A binder at this site on FdhE, a formate dehydrogenase accessory protein from Bacillaceae, faced a mixed chemical problem. Strands bearing nonpolar side chains lay beside loops rich in charges, so covering one kind of surface risked stripping water from the other. The binder was an antibody Fv, and every effect on binding was predicted from computer-generated interfaces, with no structure or outcome measured.

The target sequence was: MYPGAGCPACGEPVRLATLEEDGKKVIHCTRCLAQWNAKRLECAHCGNDDHKTILFLTIDGDAVSQIQVCEVCHGYIKIMDTRQYIEKPSAALLDVHSIHLDYVAQDNGYLAAAEKNDLH

The starting antibody was: VH: EVQLLESGGGLVQPGGSLRLSCAASGFTFSNNNMSWVRQAPGKGLEWVSSILPIEDNTYYADSVKGRFTISRDNSKNTLYLQMNSLRAEDTAVYYCARDYENLKGKLIFEFVWGQGTTVTVSS VL: QAVLTQPASLSASPGASASLTCTLRSGLSVGSYYIYWYQQKPGSPPQYLLRYYSDSVKQQGSGVPSRFSGSKDASANAGILLISGLQSEDEADYYCMIFHNGADVFGGGTKLTVL

Folding the sequences together gives this model.
């Protein structure tokens, strides 16, 4: 099992991170609600940290959301900048309310963690 | 149309300083990785520095660490390279380059280079 | 030991094909890298041609003719730029590049002559 693949507590595929104070990237398990710190420029699925192959998709008119994609494993994670929120929603709510970002990532050819296999 | 226009090159003595600028237009500047790449006369390409859109994280070639500083001003769509403690081996054409474009949620892998600005370091 | 090695020069006839190699040093596997290719004509900045990771993960620059293509030779540990149907305007310097250890690493370049 590759380190950083899935929630360390329950095994749920990683889907979502938030940007917290000081720009810390915090990964949230959307099933068991565990949280852990991660490097800003590291793929949560395969551990790739080569900055030229870690790309970010943004959406016009959405200043608080971005998608981090990995050119090595073709996985992605949604990142929400919760530093701008008055009251932070739960990770599960953030995940549900950001499903349009999943469509954007997949339209660009990137795979959710549960779909990562030899399909190309 | 996408344009990158470098300026600030010139003749400088060893130990001197220059600041290069790269004016960008035709794309959303703040969403892109930007780089400086140099080419000494008659030589190949050598990467100098990159700056990322996320929190302006910066990276440098070992040959320039501690002497050069990359930065950008997103309000002016301008990339900078502050070059201090210049040496003869820094003599080169310096190119500004963009890696990819994020266009309304679609990644466009269209790498664009400027025309370059010449830096000459000699006594 | 250089990270990327390219032959200094290569010649080929108009209409033929040229296969430009970009060999990674031992200890690196070409299968783990995007291989970027750039063309540079005298007096001009480099221009992006394409990048190649696999047949399903690759991107061609806009305006770059389809006769330019990328591939990898795993047994040689090399990225390959294939130029078919060579034309006189293809005469140029060609550079490969990878991202390695926090750096953009260029090969030394290959001067392609079309005779």
């Amino acid at each position: 099992m590759y380190p950083g693949a899935g929630c360390p507590a329950c095994g749920e595929p990683v889907r979502l991170a938030t940007l917290e104070e000081d720009g810390k990237k915090v990964i949230h398990c959307t099933r068991c609600l565990a949280q852990w710190n991660a490097k800003r420029l590291e793929c949560a699925h395969c551990g790739n940290d080569d900055h030229k192959t870690i790309l970010f998709l943004t959406i016009d008119g959405d200043a608080v959301s971005q998608i981090q994609v990995c050119e090595v494993c073709h996985g992605y994670i949604k990142i929400m900048d919760t530093r701008q929120y008055i009251e932070k929603p739960s990770a599960a709510l953030l995940d549900v309310h950001s499903i349009h970002l999943d469509y954007v990532a997949q339209d660009n050819g990137y795979l959710a963690a549960a779909e990562k296999n030899d399909l190309h | 149309e996408v344009q990158l226009l470098e300026s600030g090159g010139g003749l400088v003595q060893p130990g001197g300083s220059l600041r290069l600028s790269c004016a960008a237009s035709g794309f959303t500047f703040s969403n892109n990785n930007m780089s400086w790449v140099r080419q000494a006369p008659g030589k190949g390409l050598e990467w100098v520095s990159s700056i990322l859109p996320i929190e302006d994280n910066t990276y440098y070639a070992d040959s320039v660490k501690g002497r050069f500083t990359i930065s950008r001003d997103n309000s002016k769509n301008t990339l900078y390279l502050q070059m201090n403690s210049l040496r003869a081996e820094d003599t080169a054409v310096y190119y500004c380059a963009r890696d990819y474009e994020n266009l309304k949620g679609k990644l466009i892998f269209e790498f664009v280079w400027g025309q370059g600005t010449t830096v000459t370091v000699s006594s | 030991q250089a990270v990327l090695t390219q032959p200094a020069s290569l010649s080929a006839s108009p209409g033929a094909s040229a296969s430009l190699t970009c060999t990674l040093r031992s200890g690196l596997s070409v299968g783990s890298y995007y291989i970027y290719w750039y063309q540079q004509k005298p007096g001009s900045p480099p221009q992006y041609l394409l990048r190649y990771y696999s047949d399903s993960v690759k991107q061609q620059g806009s305006g770059v003719p389809s006769r330019f293509s990328g591939s990898k030779d795993a047994s040689a540990n090399a990225g390959i730029l294939l130029i078919s149907g060579l034309q006189s305007e293809d005469e140029a310097d060609y550079y490969c590049m990878i991202f390695h250890n926090g750096a953009d690493v260029f090969g030394g370049g290959t001067k392609l002559t079309v005779l």

Numbering runs sequentially along each chain. H: and L: mark the antibody's heavy and light chains, and target residues carry no prefix. Each trial edited the best design so far, called the parent sequence.

In trial 1, threonine in place of H:Asn33 and alanine in place of H:Tyr59 gave a loss of predicted affinity. The tyrosine had rested against His51, while the asparagine only grazed His51 and Lys52. Losing the ring may have mattered, but the variant could not be placed reliably and neither edit was tested alone.

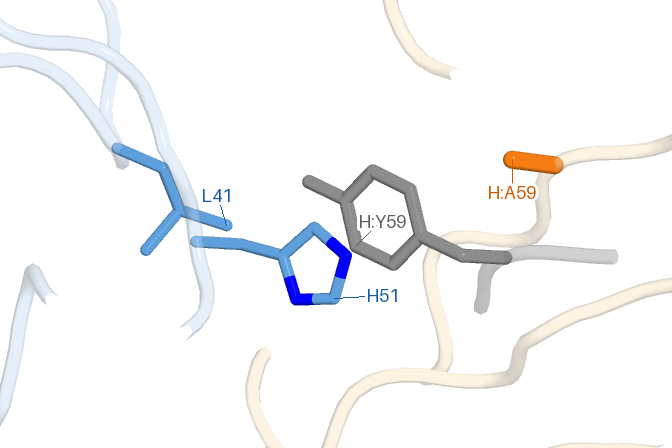
Alanine (new, orange) in place of H:Tyr59 (old, gray), with target Leu41 and His51 in blue. In every panel, a dashed line is a polar contact in that particular model; the text follows the consensus of the predictions, so the two can differ.

With phenylalanine in place of H:Leu107 in trial 2, the antibody was predicted to bind more strongly. Leucine had packed against Leu57 and Tyr110, with its backbone hydrogen-bonded to Asn108. Phenylalanine kept those contacts and also packed against Leu55, Phe56, Val69 and Asn108, apparently filling a largely nonpolar pocket more completely. This became the parent sequence.

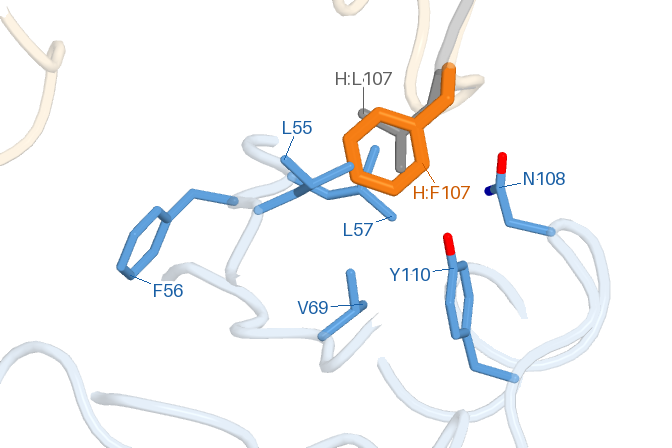
Phenylalanine in place of H:Leu107, among Leu55, Phe56, Leu57, Val69, Asn108 and Tyr110.

What valine in place of L:Asn101 did in trial 3 was leave computed binding about as it was. A marginal contact with Asp50 became a hydrogen bond from the valine's backbone, a bond that needs no particular side chain. The edit was not kept.

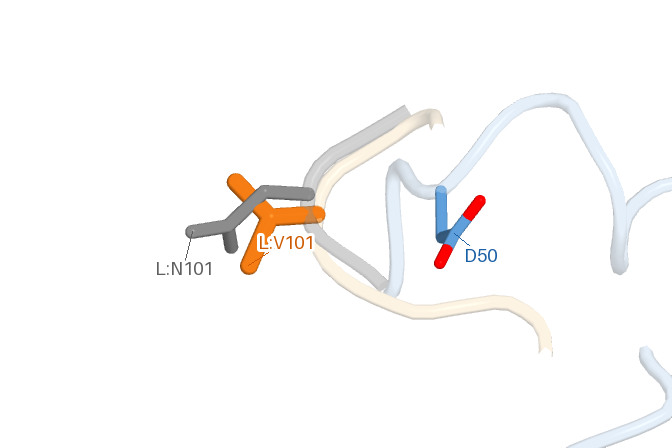
Valine in place of L:Asn101, beside Asp50.

Given lysine in place of H:Tyr59 and serine in place of L:Asp104 in trial 4, the antibody was expected to bind far worse. No trustworthy complex emerged. The edits removed a ring lying on His51 and a carboxylate paired with Lys52, and either loss could have been responsible.

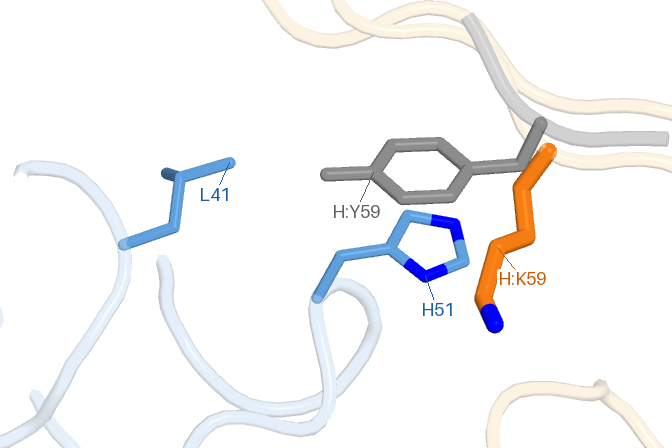
Lysine in place of H:Tyr59, with Leu41 and His51.

Once trial 5 put methionine in place of H:Tyr100, the modelled grip was looser than that of the parent sequence. Both side chains touched Leu55. Elsewhere the light chain gained contacts, but H:Ser35 and H:Ser50 lost hydrogen bonds to Lys52, as did H:Asn102 to the Thr58 backbone. The rigid ring perhaps helped position the surrounding interface.

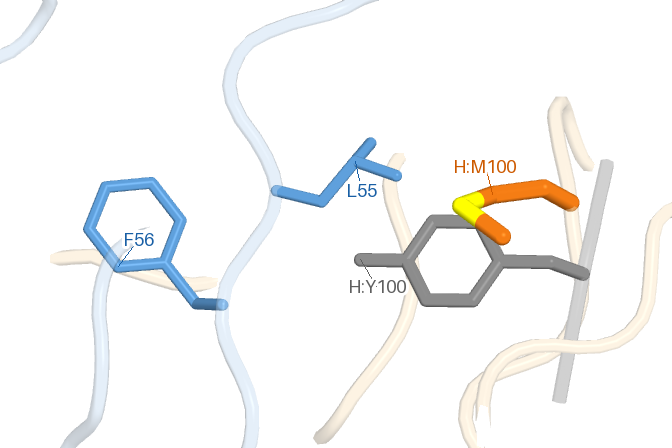
Methionine in place of H:Tyr100, with Leu55 and Phe56.

In trial 6, tyrosine in place of H:Leu52 and histidine in place of H:Tyr59 brought a large loss of predicted affinity. Both original residues had lain against His51, and the leucine also met Leu41. Crowding by the new tyrosine or poorer packing by histidine was plausible, but no dependable structure was available to distinguish them.

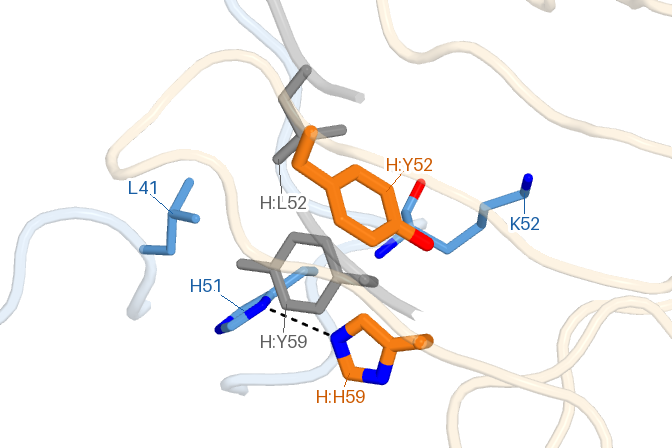
Tyrosine in place of H:Leu52 and histidine in place of H:Tyr59, with Leu41, His51 and Lys52.

With threonine in place of H:Leu52 in trial 7, the antibody was predicted to bind about as strongly as before. The smaller residue kept His51 but lost Leu41, suggesting that this contact with Leu41 contributed little. H:Asn102 also switched its hydrogen bond from the backbone of Thr58 to that of Phe56. The parent sequence stood.

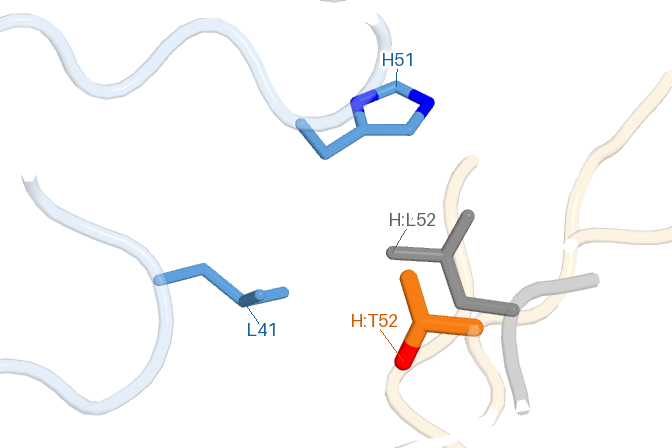
Threonine in place of H:Leu52, with Leu41 and His51.

The effect of histidine in place of H:Ile54 in trial 8 was to leave computed binding roughly unchanged. Isoleucine had touched Leu41 and Phe56, whereas histidine found no lasting partner, and H:Asn57 also left Leu41. This packing seemed dispensable, though the edit was not adopted.

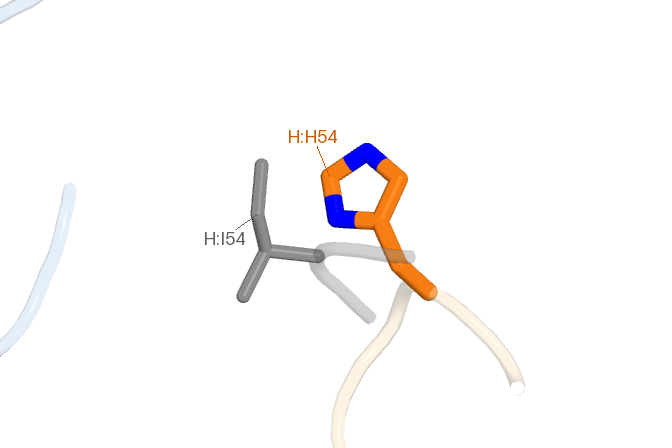
Histidine in place of H:Ile54, with the old binder overlaid on the new pose and no target residue near enough to draw.

Given aspartate in place of H:Phe107 and glutamine in place of L:Asp104 in trial 9, the antibody was expected to bind far worse. Its position on the target became uncertain. Burying a carboxylate among nonpolar residues is costly, and neutral glutamine cannot form a salt bridge with Lys52, so both edits were suspects.

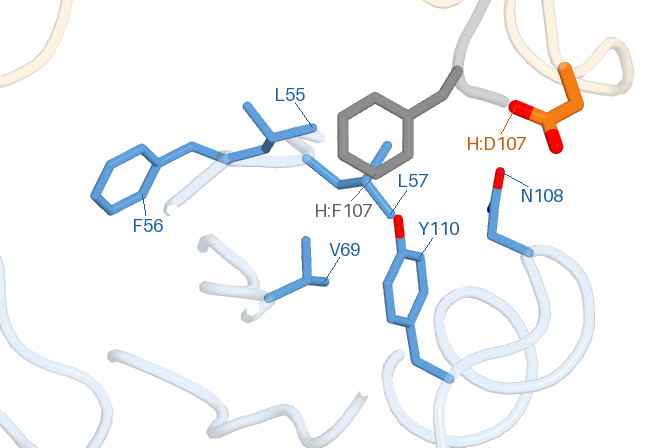
Aspartate in place of H:Phe107, overlaid on the earlier pose near Leu55, Leu57, Val69 and Tyr110.

Once trial 10 put tryptophan in place of H:Phe107, the predicted grip was far looser than that of the parent sequence. No reliable arrangement was found. The pocket around Leu57, Val69 and Tyr110 probably had no room for the larger, fused rings.

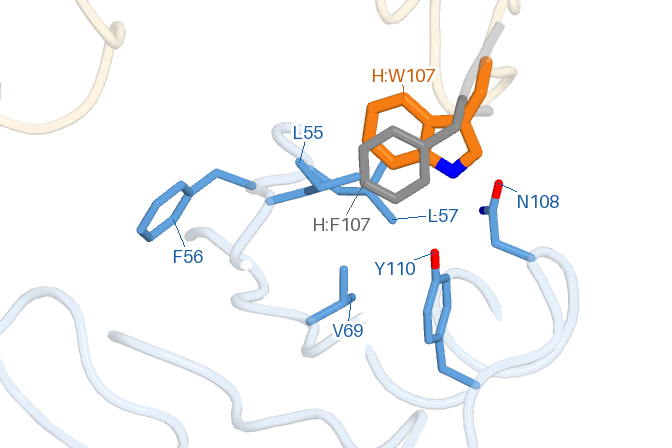
Tryptophan in place of H:Phe107, overlaid on the earlier pose near Leu55, Leu57, Val69 and Tyr110.

In trial 11, glutamate in place of both H:Ser35 and H:Asp99 gave a gain in predicted affinity. Serine's hydrogen bond to Lys52 became a salt bridge, and H:Glu99 preserved the bridge that aspartate had made, although H:Glu55 stopped packing against Arg40. More negative charge around the lysine likely helped, but the edits were not tested separately. Both entered the parent sequence.

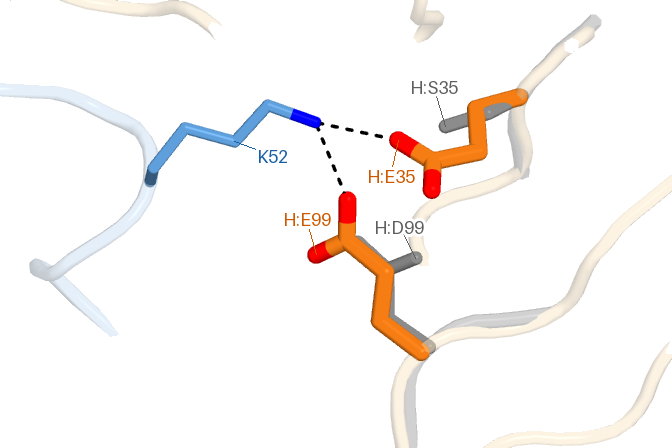
Glutamates in place of H:Ser35 and H:Asp99, with Lys52.

What tyrosine in place of H:Phe107 did in trial 12 was weaken computed binding greatly. The variant had no credible bound structure. Tyrosine adds only a hydroxyl, which presumably either clashed in the pocket that phenylalanine had filled or lost its water without finding a partner.

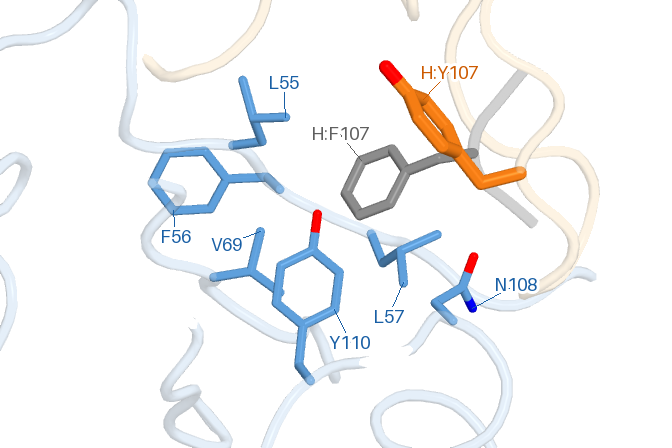
Tyrosine in place of H:Phe107, overlaid on the earlier pose near Leu55, Leu57, Val69 and Tyr110.

Given serine in place of H:Gly105 and phenylalanine in place of L:Asp104 in trial 13, the antibody was expected to bind far worse. The glycine backbone had bonded to Asn108, and the aspartate had paired with Lys52. Trading that charge for a bulky ring was a likely cause, though the new contacts were unresolved and serine's share unknown.

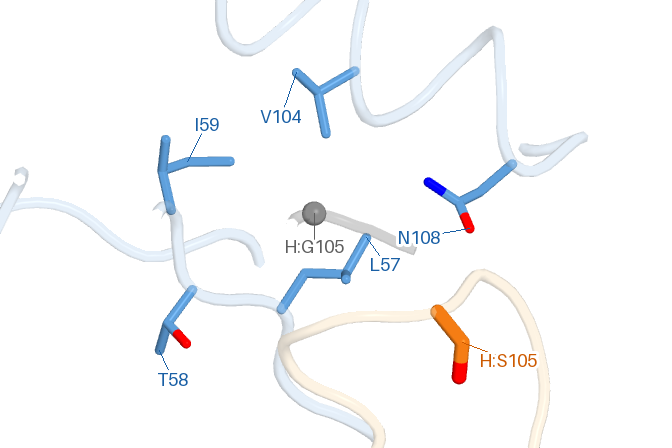
Serine in place of H:Gly105, overlaid on the earlier pose near Leu57, Ile59 and Asn108.

Once trial 14 put arginine in place of L:Val57, the modelled grip was far tighter than that of the parent sequence. Valine had only brushed His74. Arginine lay against it and hydrogen-bonded to the Gly109 backbone, its reach and polar tip apparently outweighing a lost bond between L:Tyr34 and Glu71. The edit was carried forward.

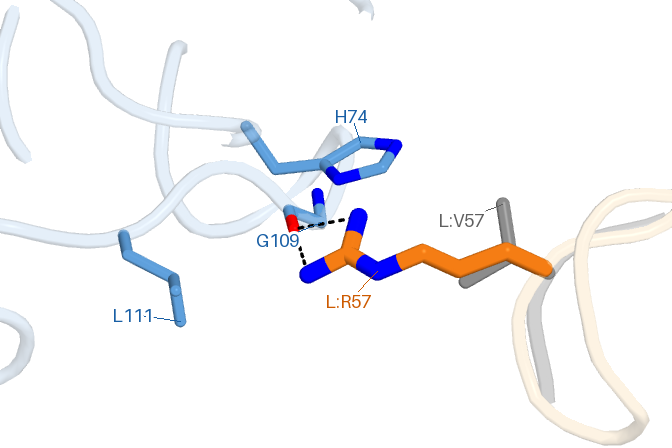
Arginine in place of L:Val57, with His74, Gly109 and Leu111.

In trial 15, arginine in place of L:Gly102 gave near parity in predicted affinity. Glycine's backbone had bonded to Asp50 and His51. Arginine kept the Asp50 bond, packed against both residues and formed a salt bridge with Asp49. The lost His51 bond and the cost of ordering a long side chain may have cancelled the gains. Glycine stayed.

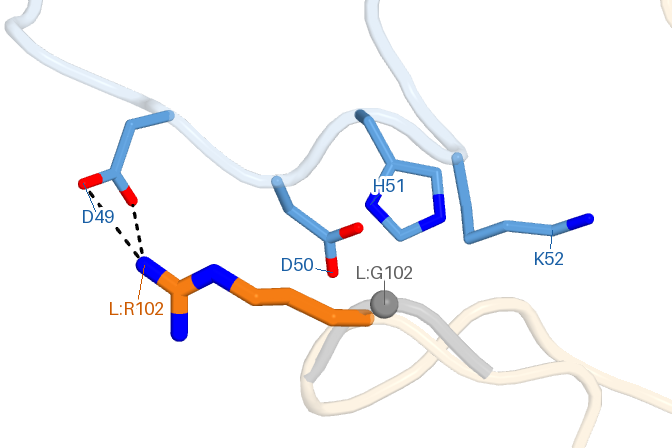
Arginine in place of L:Gly102, with Asp49, Asp50, His51 and Lys52.

With methionine in place of H:Asn102 and asparagine in place of H:Gly105 in trial 16, the antibody was predicted to bind more strongly. Methionine gave up hydrogen bonds to Thr58 and the Phe56 backbone but packed along Leu57 and Thr58. The new asparagine retained the backbone bond to Asn108, met Ile59 and Asp60, and bonded to the Asp60 backbone. H:Lys106 also gained a salt bridge with target Asp107. Broader coverage probably helped, and the edits were kept as a pair.

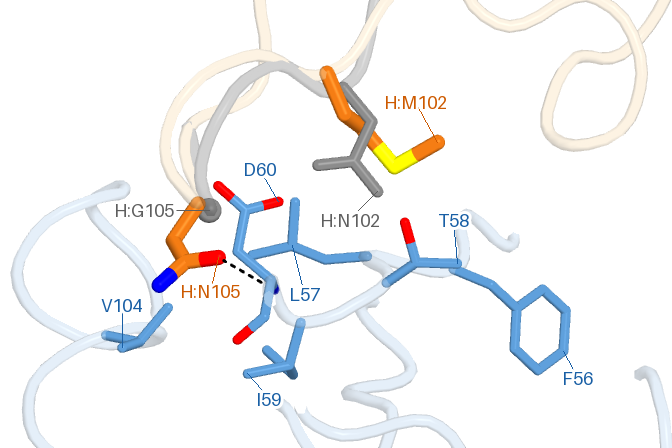
Methionine in place of H:Asn102 and asparagine in place of H:Gly105, near Leu57, Thr58, Ile59 and Asp60.

The effect of valine in place of H:Leu52 and tyrosine in place of H:Asn57 in trial 17 was to leave computed binding about level. Valine scarcely reached Leu41 and His51, while tyrosine settled against Leu41, which asparagine had only skimmed. The changes may have offset each other, and neither was kept.

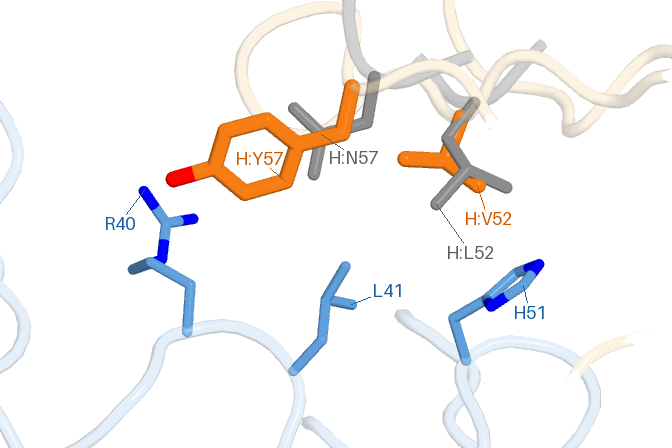
Valine in place of H:Leu52 and tyrosine in place of H:Asn57, with Arg40, Leu41 and His51.

The best design overall came from trial 16 and was predicted to bind far better than the start. It carried H:Glu35, H:Glu99, H:Met102, H:Asn105, H:Phe107 and L:Arg57.

Its sequence was: VH: EVQLLESGGGLVQPGGSLRLSCAASGFTFSNNNMEWVRQAPGKGLEWVSSILPIEDNTYYADSVKGRFTISRDNSKNTLYLQMNSLRAEDTAVYYCAREYEMLKNKFIFEFVWGQGTTVTVSS VL: QAVLTQPASLSASPGASASLTCTLRSGLSVGSYYIYWYQQKPGSPPQYLLRYYSDSRKQQGSGVPSRFSGSKDASANAGILLISGLQSEDEADYYCMIFHNGADVFGGGTKLTVL

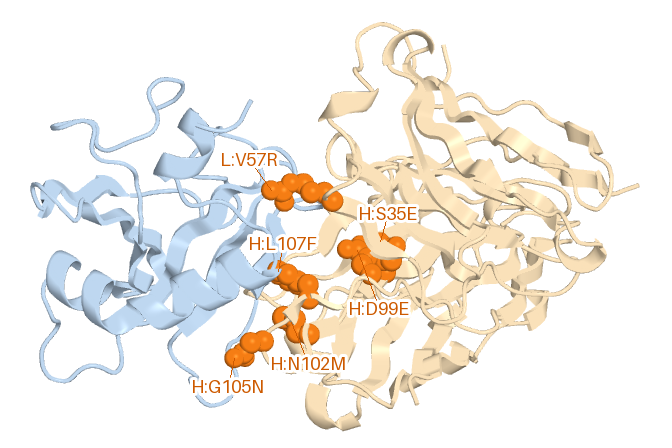
The final complex, with the target pale blue, the binder pale orange and side chains changed from the start as orange spheres.

The predictions favored a closely fitted nonpolar ring, H:Phe107, in the pocket around Leu57, Val69 and Tyr110. They also favored carboxylates around Lys52, supplied by H:Glu35, H:Glu99 and L:Asp104, and a long hydrogen-bond donor, L:Arg57, reaching His74 and Gly109. H:Met102 and H:Asn105 together suited the stretch from Leu57 to Asp60, and H:Tyr100 was preferred to methionine over Leu55.

The clearest things to avoid were tryptophan or tyrosine in place of H:Phe107. Every variant lacking L:Asp104 or H:Tyr59 also had weaker predicted binding, although always alongside another edit, so keeping that acid and that ring was the safer choice.